# Designing a Minibinder Against a Viral DNA Methyltransferase

The target is a DNA methyltransferase from a virus.

Target sequence: MASSNSKRNPKEMIEENELYSTPTIALETFYNQYPEVFGKFKCFYDPCDGLGQISDYLESIGKKVYRGDIVDYRSKLNFKESFLDREAIPEDVDCIIFNPPFTLTEDFVDKALSLCPNLIMFNRLTTIESNARANKLNSGEWPMTCLYQFGFRVSCPKGVDKEKSANATAYSWLTFDRYSTDGCRLKWIVKESNQ

Starting binder, 83 residues: DEDDEDEDEEDLQEIEDLIQLLLEEVPEDDDSSYARVIRAFMRYKEEADLDEAVQSLAYILRLRPDLTIDDLLERYEEAQEQQ

A model of the two together, with the target as the first chain:
Amino acid sequence: MASSNSKRNPKEMIEENELYSTPTIALETFYNQYPEVFGKFKCFYDPCDGLGQISDYLESIGKKVYRGDIVDYRSKLNFKESFLDREAIPEDVDCIIFNPPFTLTEDFVDKALSLCPNLIMFNRLTTIESNARANKLNSGEWPMTCLYQFGFRVSCPKGVDKEKSANATAYSWLTFDRYSTDGCRLKWIVKESNQ
Amino acid sequence: DEDDEDEDEEDLQEIEDLIQLLLEEVPEDDDSSYARVIRAFMRYKEEADLDEAVQSLAYILRLRPDLTIDDLLERYEEAQEQQ
């Protein structure tokens, strides 16, 4: 029946989800407008490499990157394991960067900050819209230094994109520094033109 | 032309039920990544939409390569038939 064809089974939904990734425009606009965020660091660790969008971009701008994930989609991982199980990172890593699943951001941020003083996270803006996460931000347990809000819609990659993507939730880049004393700032990433 | 909101709610409930079945196998003192991911979902399920719930289930199953989605769906169907 035509109406039954609109419901996807869980197996199909999981397969479509594997293509969800960090959009290239989100990386490019952030770096172009705030290159100092990346310029402080030589070596990154992305424990949620996925299809490698973040790691590939970082390498393209001259950064060293360790790649981690629980699945090795492209045979490029340095660490095939759960990030939540890590107890150490390579000594030359000076920043962790990732785009974790929304429900896992609390555990991932906690783990990252236990391993490295610097974290850069891409996620839905609503990732900081919870009492538990707000309490960690207010207490300084999560030492967020800046929220970079997009002033334009950042679309999901193809393959997971549908009407839901056309109404996509706002995204942001968040930066954290365990040793910062400067408080937290709000900045905007604007759409680039003439480029 | 269907009301996708009703279908999304049914799909979301199904995904939540699948994750709930997995939670029932997790001992309370289990501190593994697998247990922590399942509990993280349950903590945030009221705020998760369908895409986020699917993302969570996909991640959980990747932590258990010995457990396929087909196995989980079979368990779910059996549980539904016993009610």
């Amino acid at each position: 029946m035509a109406s039954s064809n609109s419901k996807r089974n869980p197996k199909e939904m999981i397969e479509e989800n594997e293509l969800y990734s960090t959009p290239t425009i989100a990386l490019e606009t952030f770096y172009n407008q705030y290159p100092e965020v990346f310029g402080k660091f030589k070596c990154f660790y992305d424990p949620c490499d996925g299809l490698g969008q973040i790691s590939d971009y970082l390498e393209s701008i001259g950064k060293k990157v360790y790649r981690g994930d629980i699945v090795d989609y492209r045979s490029k991982l340095n660490f095939k394991e759960s990030f939540l199980d890590r107890e150490a990172i390579p000594e030359d890593v000076d920043c962790i960067i990732f785009n974790p699943p929304f429900t896992l951001t609390e555990d991932f941020v906690d783990k990252a900050l236990s391993l490295c003083p610097n974290l850069i996270m891409f996620n839905r803006l609503t990732t900081i819209e919870s009492n538990a996460r707000a309490n960690k931000l207010n207490s300084g347990e999560w030492p967020m230094t800046c929220l970079y809000q997009f002033g334009f819609r950042v679309s999901c990659p193809k393959g997971v994109d549908k009407e839901k993507s056309a109404n996509a939730t706002a995204y942001s880049w968040l930066t954290f520094d365990r040793y910062s004393t400067d408080g937290c700032r709000l900045k905007w990433i604007v759409k680039e033109s003439n480029q | 032309d269907e009301d996708d909101e009703d279908e999304d709610e049914e799909d979301l409930q199904e995904i939540e039920d699948l994750i709930q079945l997995l939670l029932e196998e997790v001992p309370e003192d289990d501190d593994s990544s697998y247990a922590r991911v399942i509990r993280a979902f349950m903590r945030y399920k009221e705020e998760a939409d369908l895409d986020e719930a699917v993302q969570s289930l996909a991640y959980i199953l990747r932590l258990r390569p010995d457990l396929t989605i087909d196995d989980l769906l079979e368990r779910y169907e059996e549980a539904q038939e016993q009610q």

Each effect reported here rests on how a structure prediction model scores the interface, so structures and outcomes alike are computed, not measured.

## Round 1: E2L/D8K/Q55L/R62I

The starting design is the current lead. Its Glu2 and Asp8, on helix 1, have no lasting contact with the target. On helix 3, Gln55 rests against the target's Pro101, while Arg62 forms a salt bridge with the target's Glu18, hydrogen-bonds to Tyr73 and lies over Ile70 and Val71.

Following E2L/D8K/Q55L/R62I, the target is predicted to be bound worse than by the current lead, which stays unchanged. Leu55 reaches the target's Leu19 and Tyr20 as well as Pro101, but Ile62 keeps only Ile70. Losing the polar side chain at 55 may hurt, though four mutations share this result.

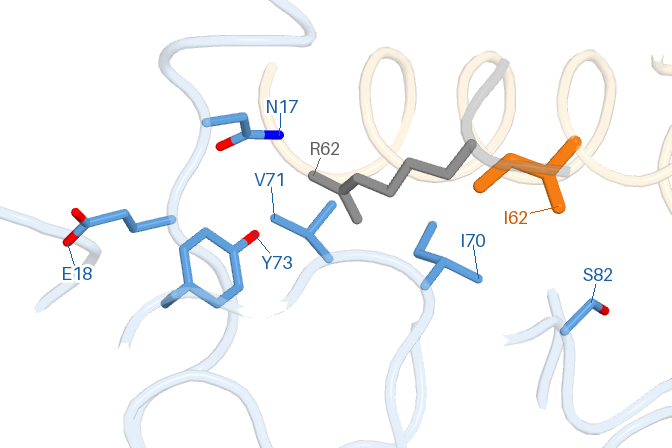
Close-up of R62I with the target's Asn17, Glu18, Ile70, Val71, Tyr73 and Ser82; the old side chain is gray, the new one orange and the target's residues blue. In every panel, a dashed line is a polar contact in that particular model; the description keeps to bonds found in a majority of the models.

## Round 2: E7R/F41Y

From the starting design again, Glu7 on helix 1 makes slight contact with the target's Ser6 and Lys7. Phe41 on helix 2 only brushes Thr103.

In comparison to the current lead, the binder carrying E7R/F41Y shows no predicted change in affinity for the target, and the lead stays. Arg7 now rests against the target's Lys7, and Tyr41 brushes Thr103 as Phe41 did. Nearby, the binder's Asp11 loses its salt bridge with Lys7. The contacts don't explain why placing like charges together costs nothing here.

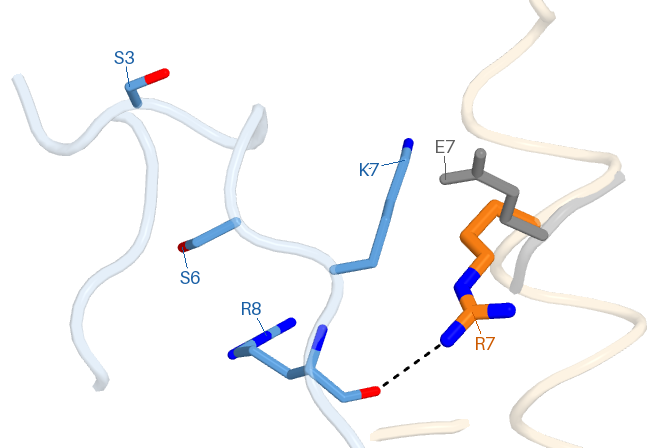
Close-up of E7R with the target's Ser3, Ser6, Lys7 and Arg8.

## Round 3: Y44F/L50Q

Tyr44 on helix 2 lies against the target's Thr103 and Arg133 and hydrogen-bonds to Glu106 and Arg133. Leu50, at the start of helix 3, covers the target's Met13.

Y44F/L50Q, applied to this binder, yields what is predicted to be a looser binder of the target, so neither mutation is kept. Phe44 still touches Thr103, Glu106 and Arg133 but has no hydrogen bonds to them, and Gln50 makes only light contact with Arg8 and Met13. The likely reason is polarity: phenylalanine lacks the hydroxyl that tyrosine brings. The L50Q change may contribute too.

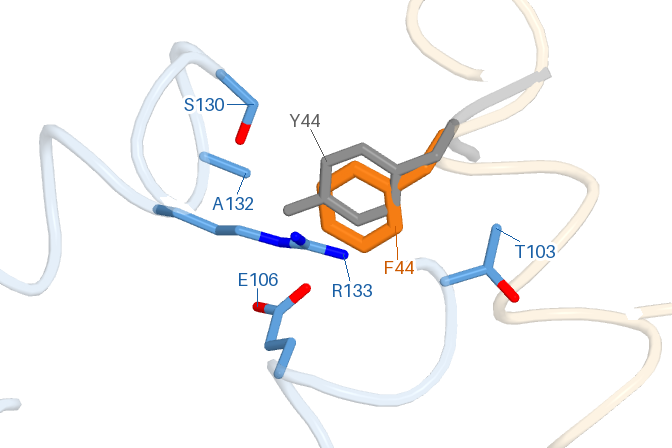
Close-up of Y44F with the target's Thr103, Glu106, Ser130, Ala132 and Arg133.

## Round 4: R43S/E52Q/I69K/D70T

Arg43 on helix 2 lightly touches the target's Glu106 and Asp107. Glu52 on helix 3 packs against Phe102 and Arg124 and forms a salt bridge with Arg124. On helix 4, Ile69 covers Pro10, Lys11 and Ile14, and Asp70 forms a salt bridge with Lys11.

Following R43S/E52Q/I69K/D70T, the target is predicted to be bound far worse than by the current lead, which stays. Ser43 and Thr70 have no lasting contact. Gln52 hydrogen-bonds to Arg124, and Lys69 sits against Asn9 and Lys11. Charge is a likely reason: a lysine now lies beside the target's Lys11, and the acid facing Arg124 is gone.

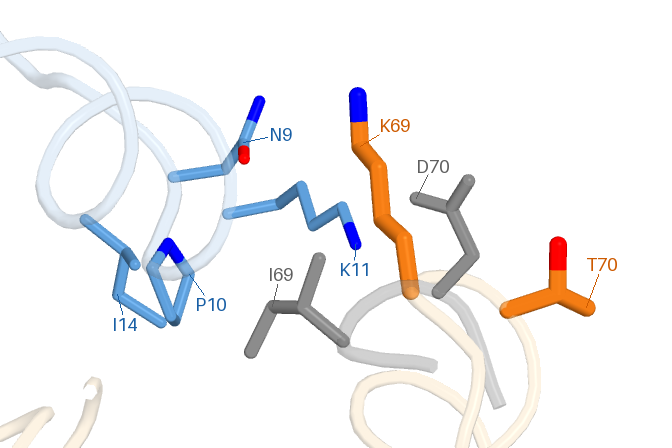
Close-up of I69K and D70T with the target's Asn9, Pro10, Lys11 and Ile14.

## Round 5: D11W/D70Q

Asp11 on helix 1 rests against the target's Lys7 and Met13 and forms a salt bridge with Lys7. Asp70 on helix 4 pairs with Lys11.

In comparison to the current lead, the binder carrying D11W/D70Q shows no expected change in affinity for the target, so the starting design remains in place. Trp11 spreads over Lys7, Asn9, Pro10 and Met13, while Gln70 touches nothing lasting. The large aromatic surface of tryptophan may make up for the two lost salt bridges.

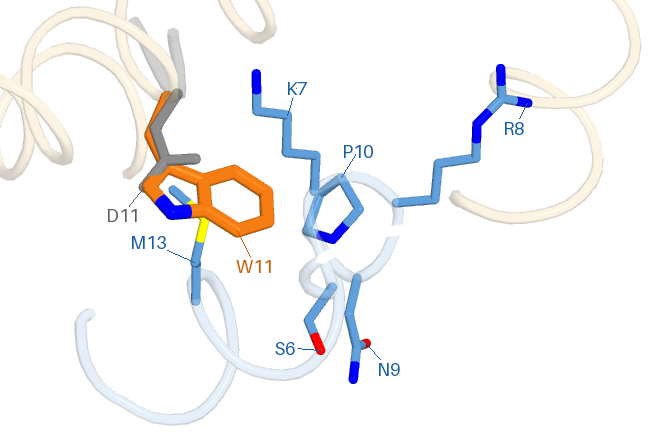
Close-up of D11W with the target's Ser6, Lys7, Arg8, Asn9, Pro10 and Met13.

## Round 6: D49R/I69V

Asp49, in the loop between helices 2 and 3, forms a salt bridge with the target's Arg124. Ile69 on helix 4 covers Pro10, Lys11 and Ile14.

D49R/I69V, applied to this binder, yields a binder predicted to be equivalent to the current lead, and neither mutation is carried forward. Arg49 now sits near Arg124 with the same charge, but hydrogen-bonds to the target's Thr169. Val69, slightly smaller, keeps Lys11 and Ile14 and lets go of Pro10. The new hydrogen bond may offset the unfavorable charge.

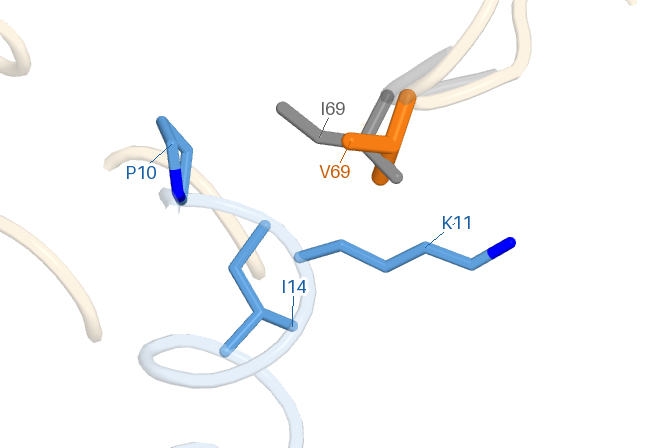
Close-up of I69V with the target's Pro10, Lys11 and Ile14.

## Round 7: L18W/A40Y/Y44S/R62F

Leu18 on helix 1 lies against the target's Pro10. Ala40 on helix 2 skims Thr103, Leu104 and Asp107. Tyr44 has its contacts with Thr103, Glu106 and Arg133, and Arg62 its salt bridge with Glu18, its hydrogen bond to Tyr73 and its packing over Ile70 and Val71.

Following L18W/A40Y/Y44S/R62F, the target is predicted to be bound far worse than by the current lead, which again stays. The model cannot place this complex reliably, so there are no new contacts to read. Which of the four mutations does the damage remains open.

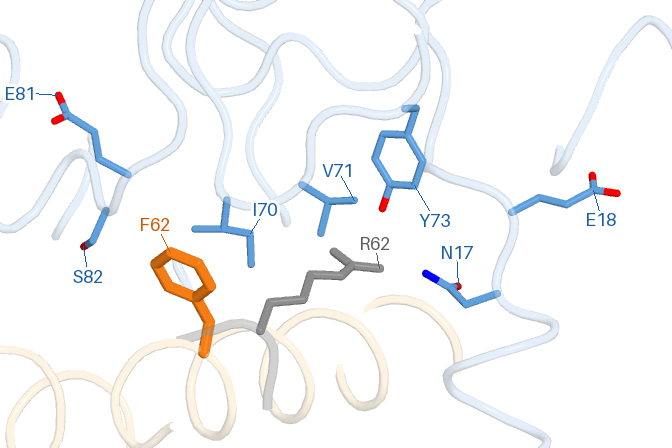
Close-up of R62F with the target's Asn17, Glu18, Ile70, Val71, Tyr73, Glu81 and Ser82.

## Round 8: D11N/R36I/E52D/V54I

Asp11 pairs with the target's Lys7 and touches Met13. Arg36 on helix 2 forms a salt bridge with Asp107. Glu52 packs against Phe102 and pairs with Arg124. Val54 on helix 3 covers Met13, Ile14 and Asn17.

In comparison to the current lead, the binder carrying D11N/R36I/E52D/V54I shows a predicted gain in affinity for the target. All four mutations are carried forward in a new lead. Asn11 keeps Met13 only, and Ile36 rests against Leu84 and Asp107. Asp52 keeps both Phe102 and the salt bridge with Arg124, and Ile54 keeps all three of its neighbors. The greasy contact between Ile36 and the target's Leu84 may help, but no single mutation can take the credit.

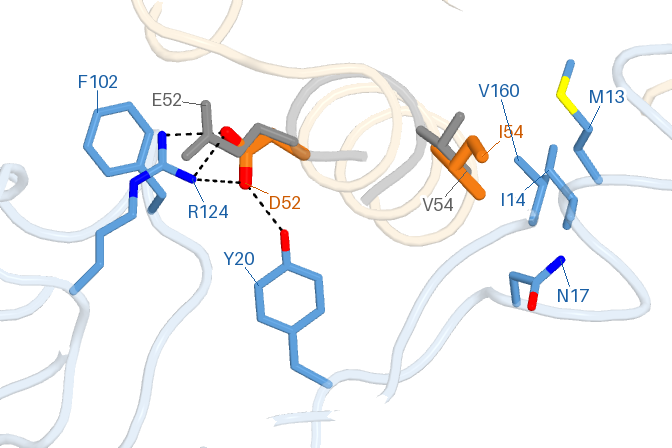
Close-up of V54I and E52D with the target's Met13, Ile14, Asn17, Tyr20, Phe102, Arg124 and Val160.

## Round 9: F41N/D52Y

In the new lead, Phe41 still only brushes the target's Thr103, while Asp52 packs against Phe102 and forms a salt bridge with Arg124.

F41N/D52Y, applied to this binder, yields what is predicted to be a far looser binder of the target, and the lead stays. Asn41 rests against Thr103, and Tyr52 touches both Phe102 and Arg124. Elsewhere, the binder's Tyr44 loses its hydrogen bond to Arg133. A likely reason is that tyrosine, being neutral, cannot replace the salt bridge with Arg124.

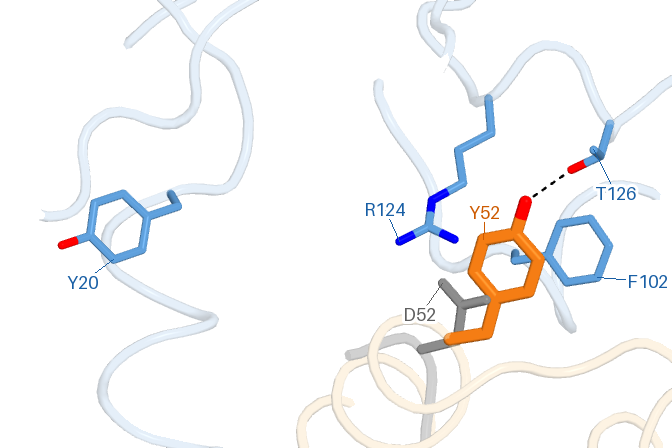
Close-up of D52Y with the target's Tyr20, Phe102, Arg124 and Thr126.

## Round 10: F41Q/D52N

The same two positions change again, from the same lead: Phe41 beside the target's Thr103, and Asp52 between Phe102 and Arg124.

Following F41Q/D52N, the target is predicted to be bound far worse than by the current lead, so nothing is kept. Gln41 makes the same faint contact with Thr103, and Asn52 keeps Phe102 but not Arg124. Asparagine is close to aspartate in size but has no charge, which points to the lost salt bridge as a likely reason. Position 41 changes in both rounds, so its share is unknown.

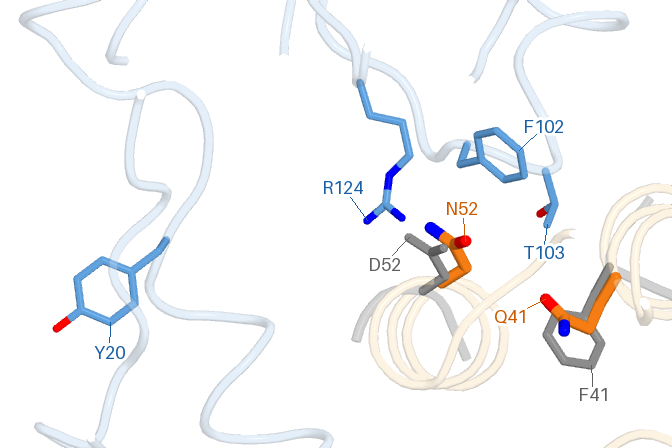
Close-up of D52N and F41Q with the target's Tyr20, Phe102, Thr103 and Arg124.

## Round 11: D4A/I15Y

Asp4, near the start of helix 1, has no lasting target contact. Ile15, further along, sits against the target's Pro10 and Met13.

In comparison to the current lead, the binder carrying D4A/I15Y shows no predicted change in affinity for the target, and the lead is unchanged. Ala4 also touches nothing lasting. Tyr15 keeps Pro10 and Met13 and adds a hydrogen bond to the backbone of Pro10, while the binder's Leu18 loses its own contact with Pro10. This gain and loss may cancel out.

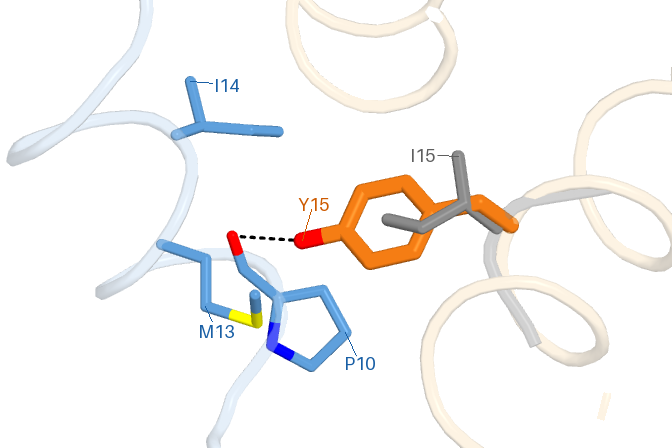
Close-up of I15Y with the target's Pro10, Met13 and Ile14.

## Round 12: E47R/Q55L/A58I/I69V

Glu47, at the end of helix 2, lies against the target's Phe102, and its backbone hydrogen-bonds to Arg124. Gln55 touches Tyr20 and Pro101, Ala58 on helix 3 touches Ile14, and Ile69 covers Lys11 and Ile14.

E47R/Q55L/A58I/I69V, applied to this binder, yields what is modelled as a looser binder of the target, and the lead stays. Arg47 keeps only Phe102, and Leu55 keeps only Tyr20. Ile58 adds Asn17, and Val69 matches Ile69. The polarity lost at position 55 may again matter, but the four mutations cannot be separated.

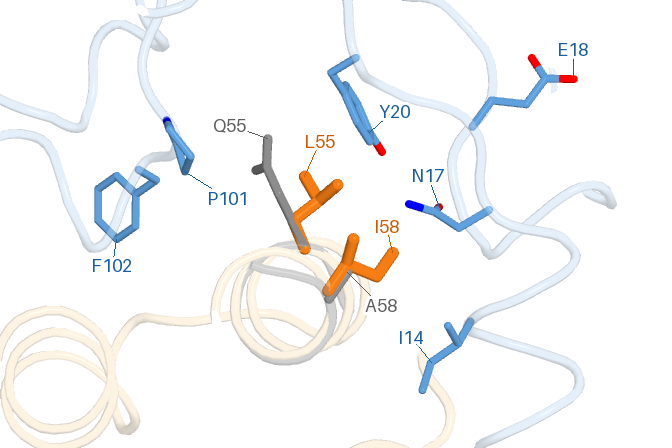
Close-up of Q55L and A58I with the target's Ile14, Asn17, Glu18, Tyr20, Pro101 and Phe102.

## Round 13: D1G/E10A/E14M/Q55E

Asp1 has no lasting target contact, and Glu10 on helix 1 just grazes the target's Lys7. Glu14 on the same helix rests against Pro10, and Gln55 against Tyr20 and Pro101.

Following D1G/E10A/E14M/Q55E, the target is predicted to be bound as well as by the current lead, which is retained. Gly1 still touches nothing, Ala10 sits against Lys7, Met14 keeps Pro10, and Glu55 keeps both Tyr20 and Pro101. The level result probably reflects how well the existing contacts survive.

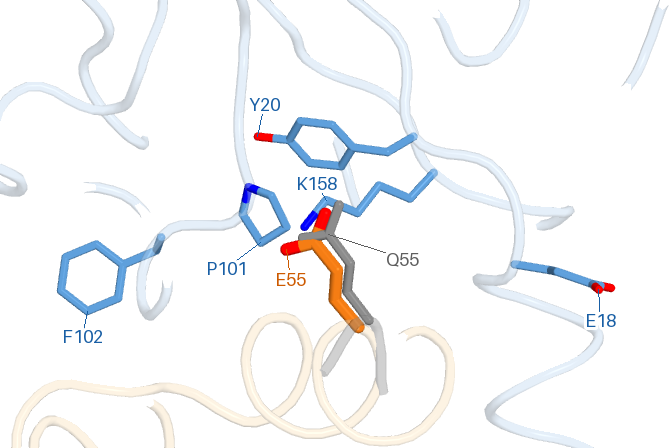
Close-up of Q55E with the target's Glu18, Tyr20, Pro101, Phe102 and Lys158.

## Round 14: E10A/E78A

Glu10 makes its slight contact with the target's Lys7. Glu78, on helix 4, has no lasting contact.

In comparison to the current lead, the binder carrying E10A/E78A shows no expected change in affinity for the target, so the lead stays. Neither alanine makes a lasting contact, and the binder's Gln55 lets go of Tyr20. Both glutamates probably contribute little, since they had almost nothing to lose.

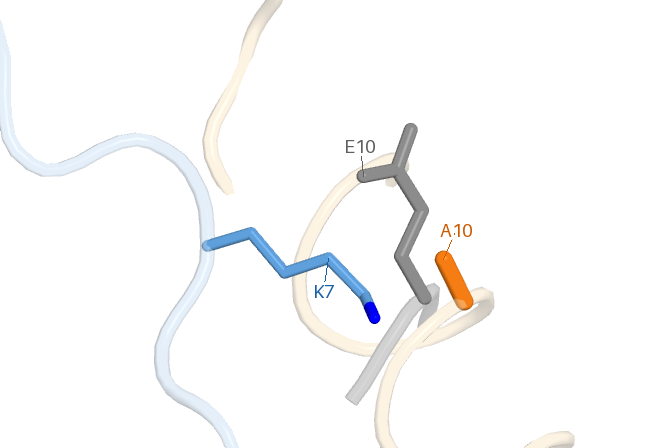
Close-up of E10A with the target's Lys7.

## Round 15: A48W/S56Q

Ala48, in the loop after helix 2, lightly touches the target's Phe102, Thr103 and Arg124. Ser56 on helix 3 hydrogen-bonds to Thr103.

A48W/S56Q, applied to this binder, yields what is predicted to be a far looser binder of the target, and neither mutation is kept. Trp48 rests against Thr103, and Gln56 keeps its hydrogen bond while also packing there. Around them, the binder's Glu47 and Asp49 lose their bonds to Arg124, and Asp52 loses Phe102. The bulk of tryptophan may disturb these neighbors, though S56Q could share the blame.

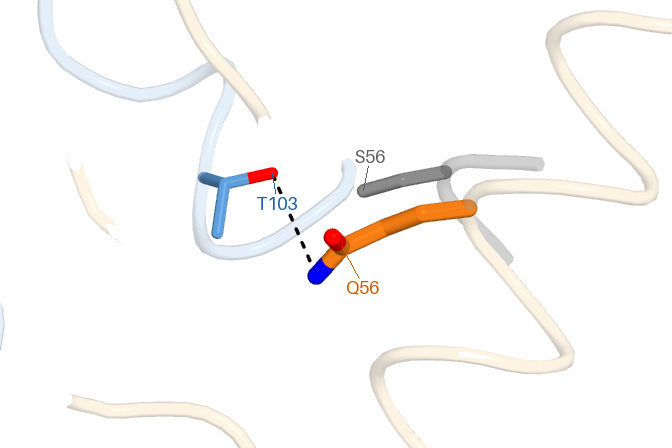
Close-up of S56Q with the target's Thr103.

## Round 16: E7D/E47K/A48V/Q55N

Glu7 rests against the target's Lys7. Glu47 touches Phe102, with its backbone bonded to Arg124. Ala48 has its light contacts with Phe102, Thr103 and Arg124, and Gln55 sits on Tyr20 and Pro101.

Following E7D/E47K/A48V/Q55N, the target is predicted to be bound as well as by the current lead, which does not change. Asp7 touches Ser6 and Lys7, and Val48 skims Phe102 and Thr103. Lys47 keeps Phe102 and hydrogen-bonds to the backbone of Glu129, while Asn55 hydrogen-bonds to Asn17. These new bonds may offset several lost contacts, including the salt bridge between the binder's Asp49 and Arg124.

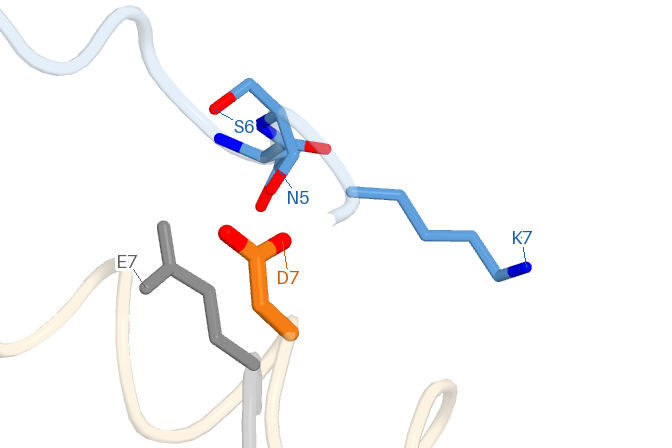
Close-up of E7D with the target's Asn5, Ser6 and Lys7.

## Round 17: Y44N/R62V

In the current lead, Tyr44 packs against the target's Thr103 and Arg133 and hydrogen-bonds to Glu106, Ser130 and Arg133. Arg62 pairs with Glu18 and lies over Ile70 and Val71.

In comparison to the current lead, the binder carrying Y44N/R62V shows a predicted gain in affinity for the target, and both mutations join the new lead. Asn44 gives up Glu106 and Ser130 but keeps its hydrogen bond to Arg133 and gains one to the backbone of Thr103. Val62 loses Glu18 and keeps Ile70 and Val71. A small greasy side chain may suit those two residues better than a charged one, but the pair was tested only together.

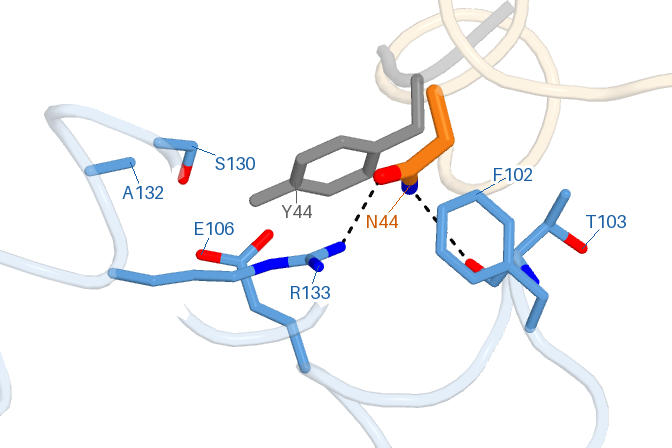
Close-up of Y44N with the target's Phe102, Thr103, Glu106, Ser130, Ala132 and Arg133.

## Round 18: E14M/Q55E

Glu14 forms a salt bridge with the target's Lys7 and rests against Pro10. Gln55 touches Tyr20 and Pro101.

E14M/Q55E, applied to this binder, yields a binder predicted to be equivalent to the current lead, which stays as it is. Met14 keeps Pro10 without the salt bridge, and Glu55 keeps only Pro101. Methionine's greasy contact with Pro10 may compensate for the lost charge pairing.

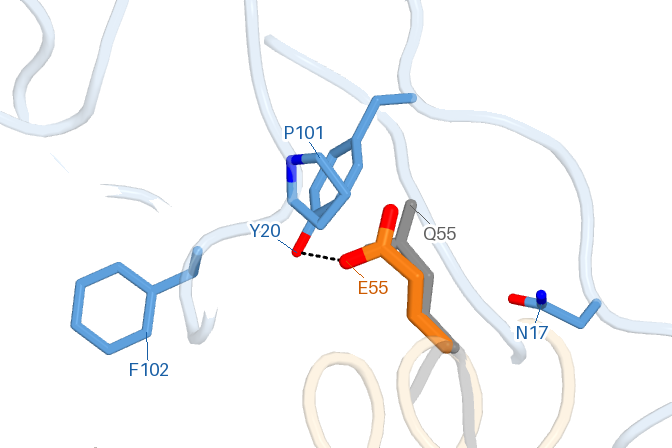
Close-up of Q55E with the target's Asn17, Tyr20, Pro101 and Phe102.

## The final design

The overall best is the lead from the Y44N/R62V round. It carries D11N, R36I, Y44N, E52D, V54I and R62V, and is predicted to bind far better than the starting design.

Final sequence: DEDDEDEDEENLQEIEDLIQLLLEEVPEDDDSSYAIVIRAFMRNKEEADLDDAIQSLAYILVLRPDLTIDDLLERYEEAQEQQ

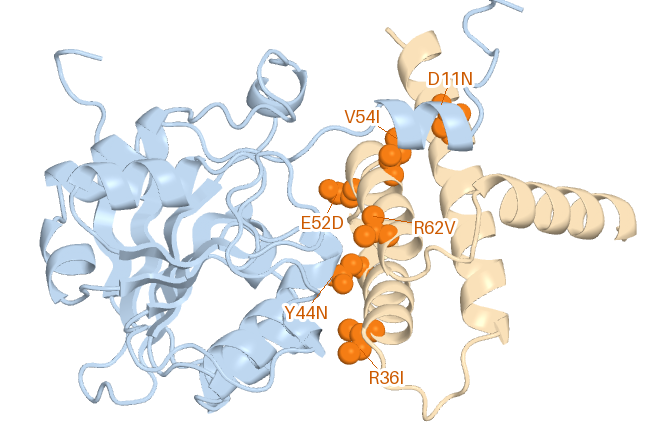
The whole final complex, with the target pale blue, the binder pale orange and the side chains that differ from the start as orange spheres.

## What this target wants from a binder

The predictions favor a negative charge at binder position 52, facing the target's Arg124. Aspartate is part of a gain, while all three neutral replacements, glutamine, tyrosine and asparagine, appear in large losses. Each came with other mutations, so this is a strong hint, not proof.

Around the target's Pro10, Met13 and Ile14, the predictions favor greasy side chains at 15, 18, 54 and 69. Isoleucine at 54 is part of a gain, tyrosine is tolerated at 15, and valine at 69 is level in one round and part of a loss in another. Lysine at 69, beside the target's Lys11, appears in a large loss. At 62, valine over Ile70 and Val71 is part of a gain, but isoleucine and phenylalanine appear in losses, so being greasy is not enough. Isoleucine at 36, against Leu84, also belongs to a gain.

Position 44, near Thr103 and Arg133, seems to want a side chain that can hydrogen-bond. Asparagine is part of a gain and phenylalanine of a loss; serine fails in a crowded set that says little. Position 55 accepts glutamine, glutamate or asparagine, while leucine appears in two losses.

Positions 7, 10 and 14 tolerate change, so they are poor places to look for large gains. What to avoid, on present evidence, is neutralizing 52, adding positive charge at 69, and placing tryptophan in the tight loop at 48, where valine is tolerated. Ser33, Val37, Leu57, Tyr59 and Leu73 also touch the target in the final model, but none was varied, so their importance is untested.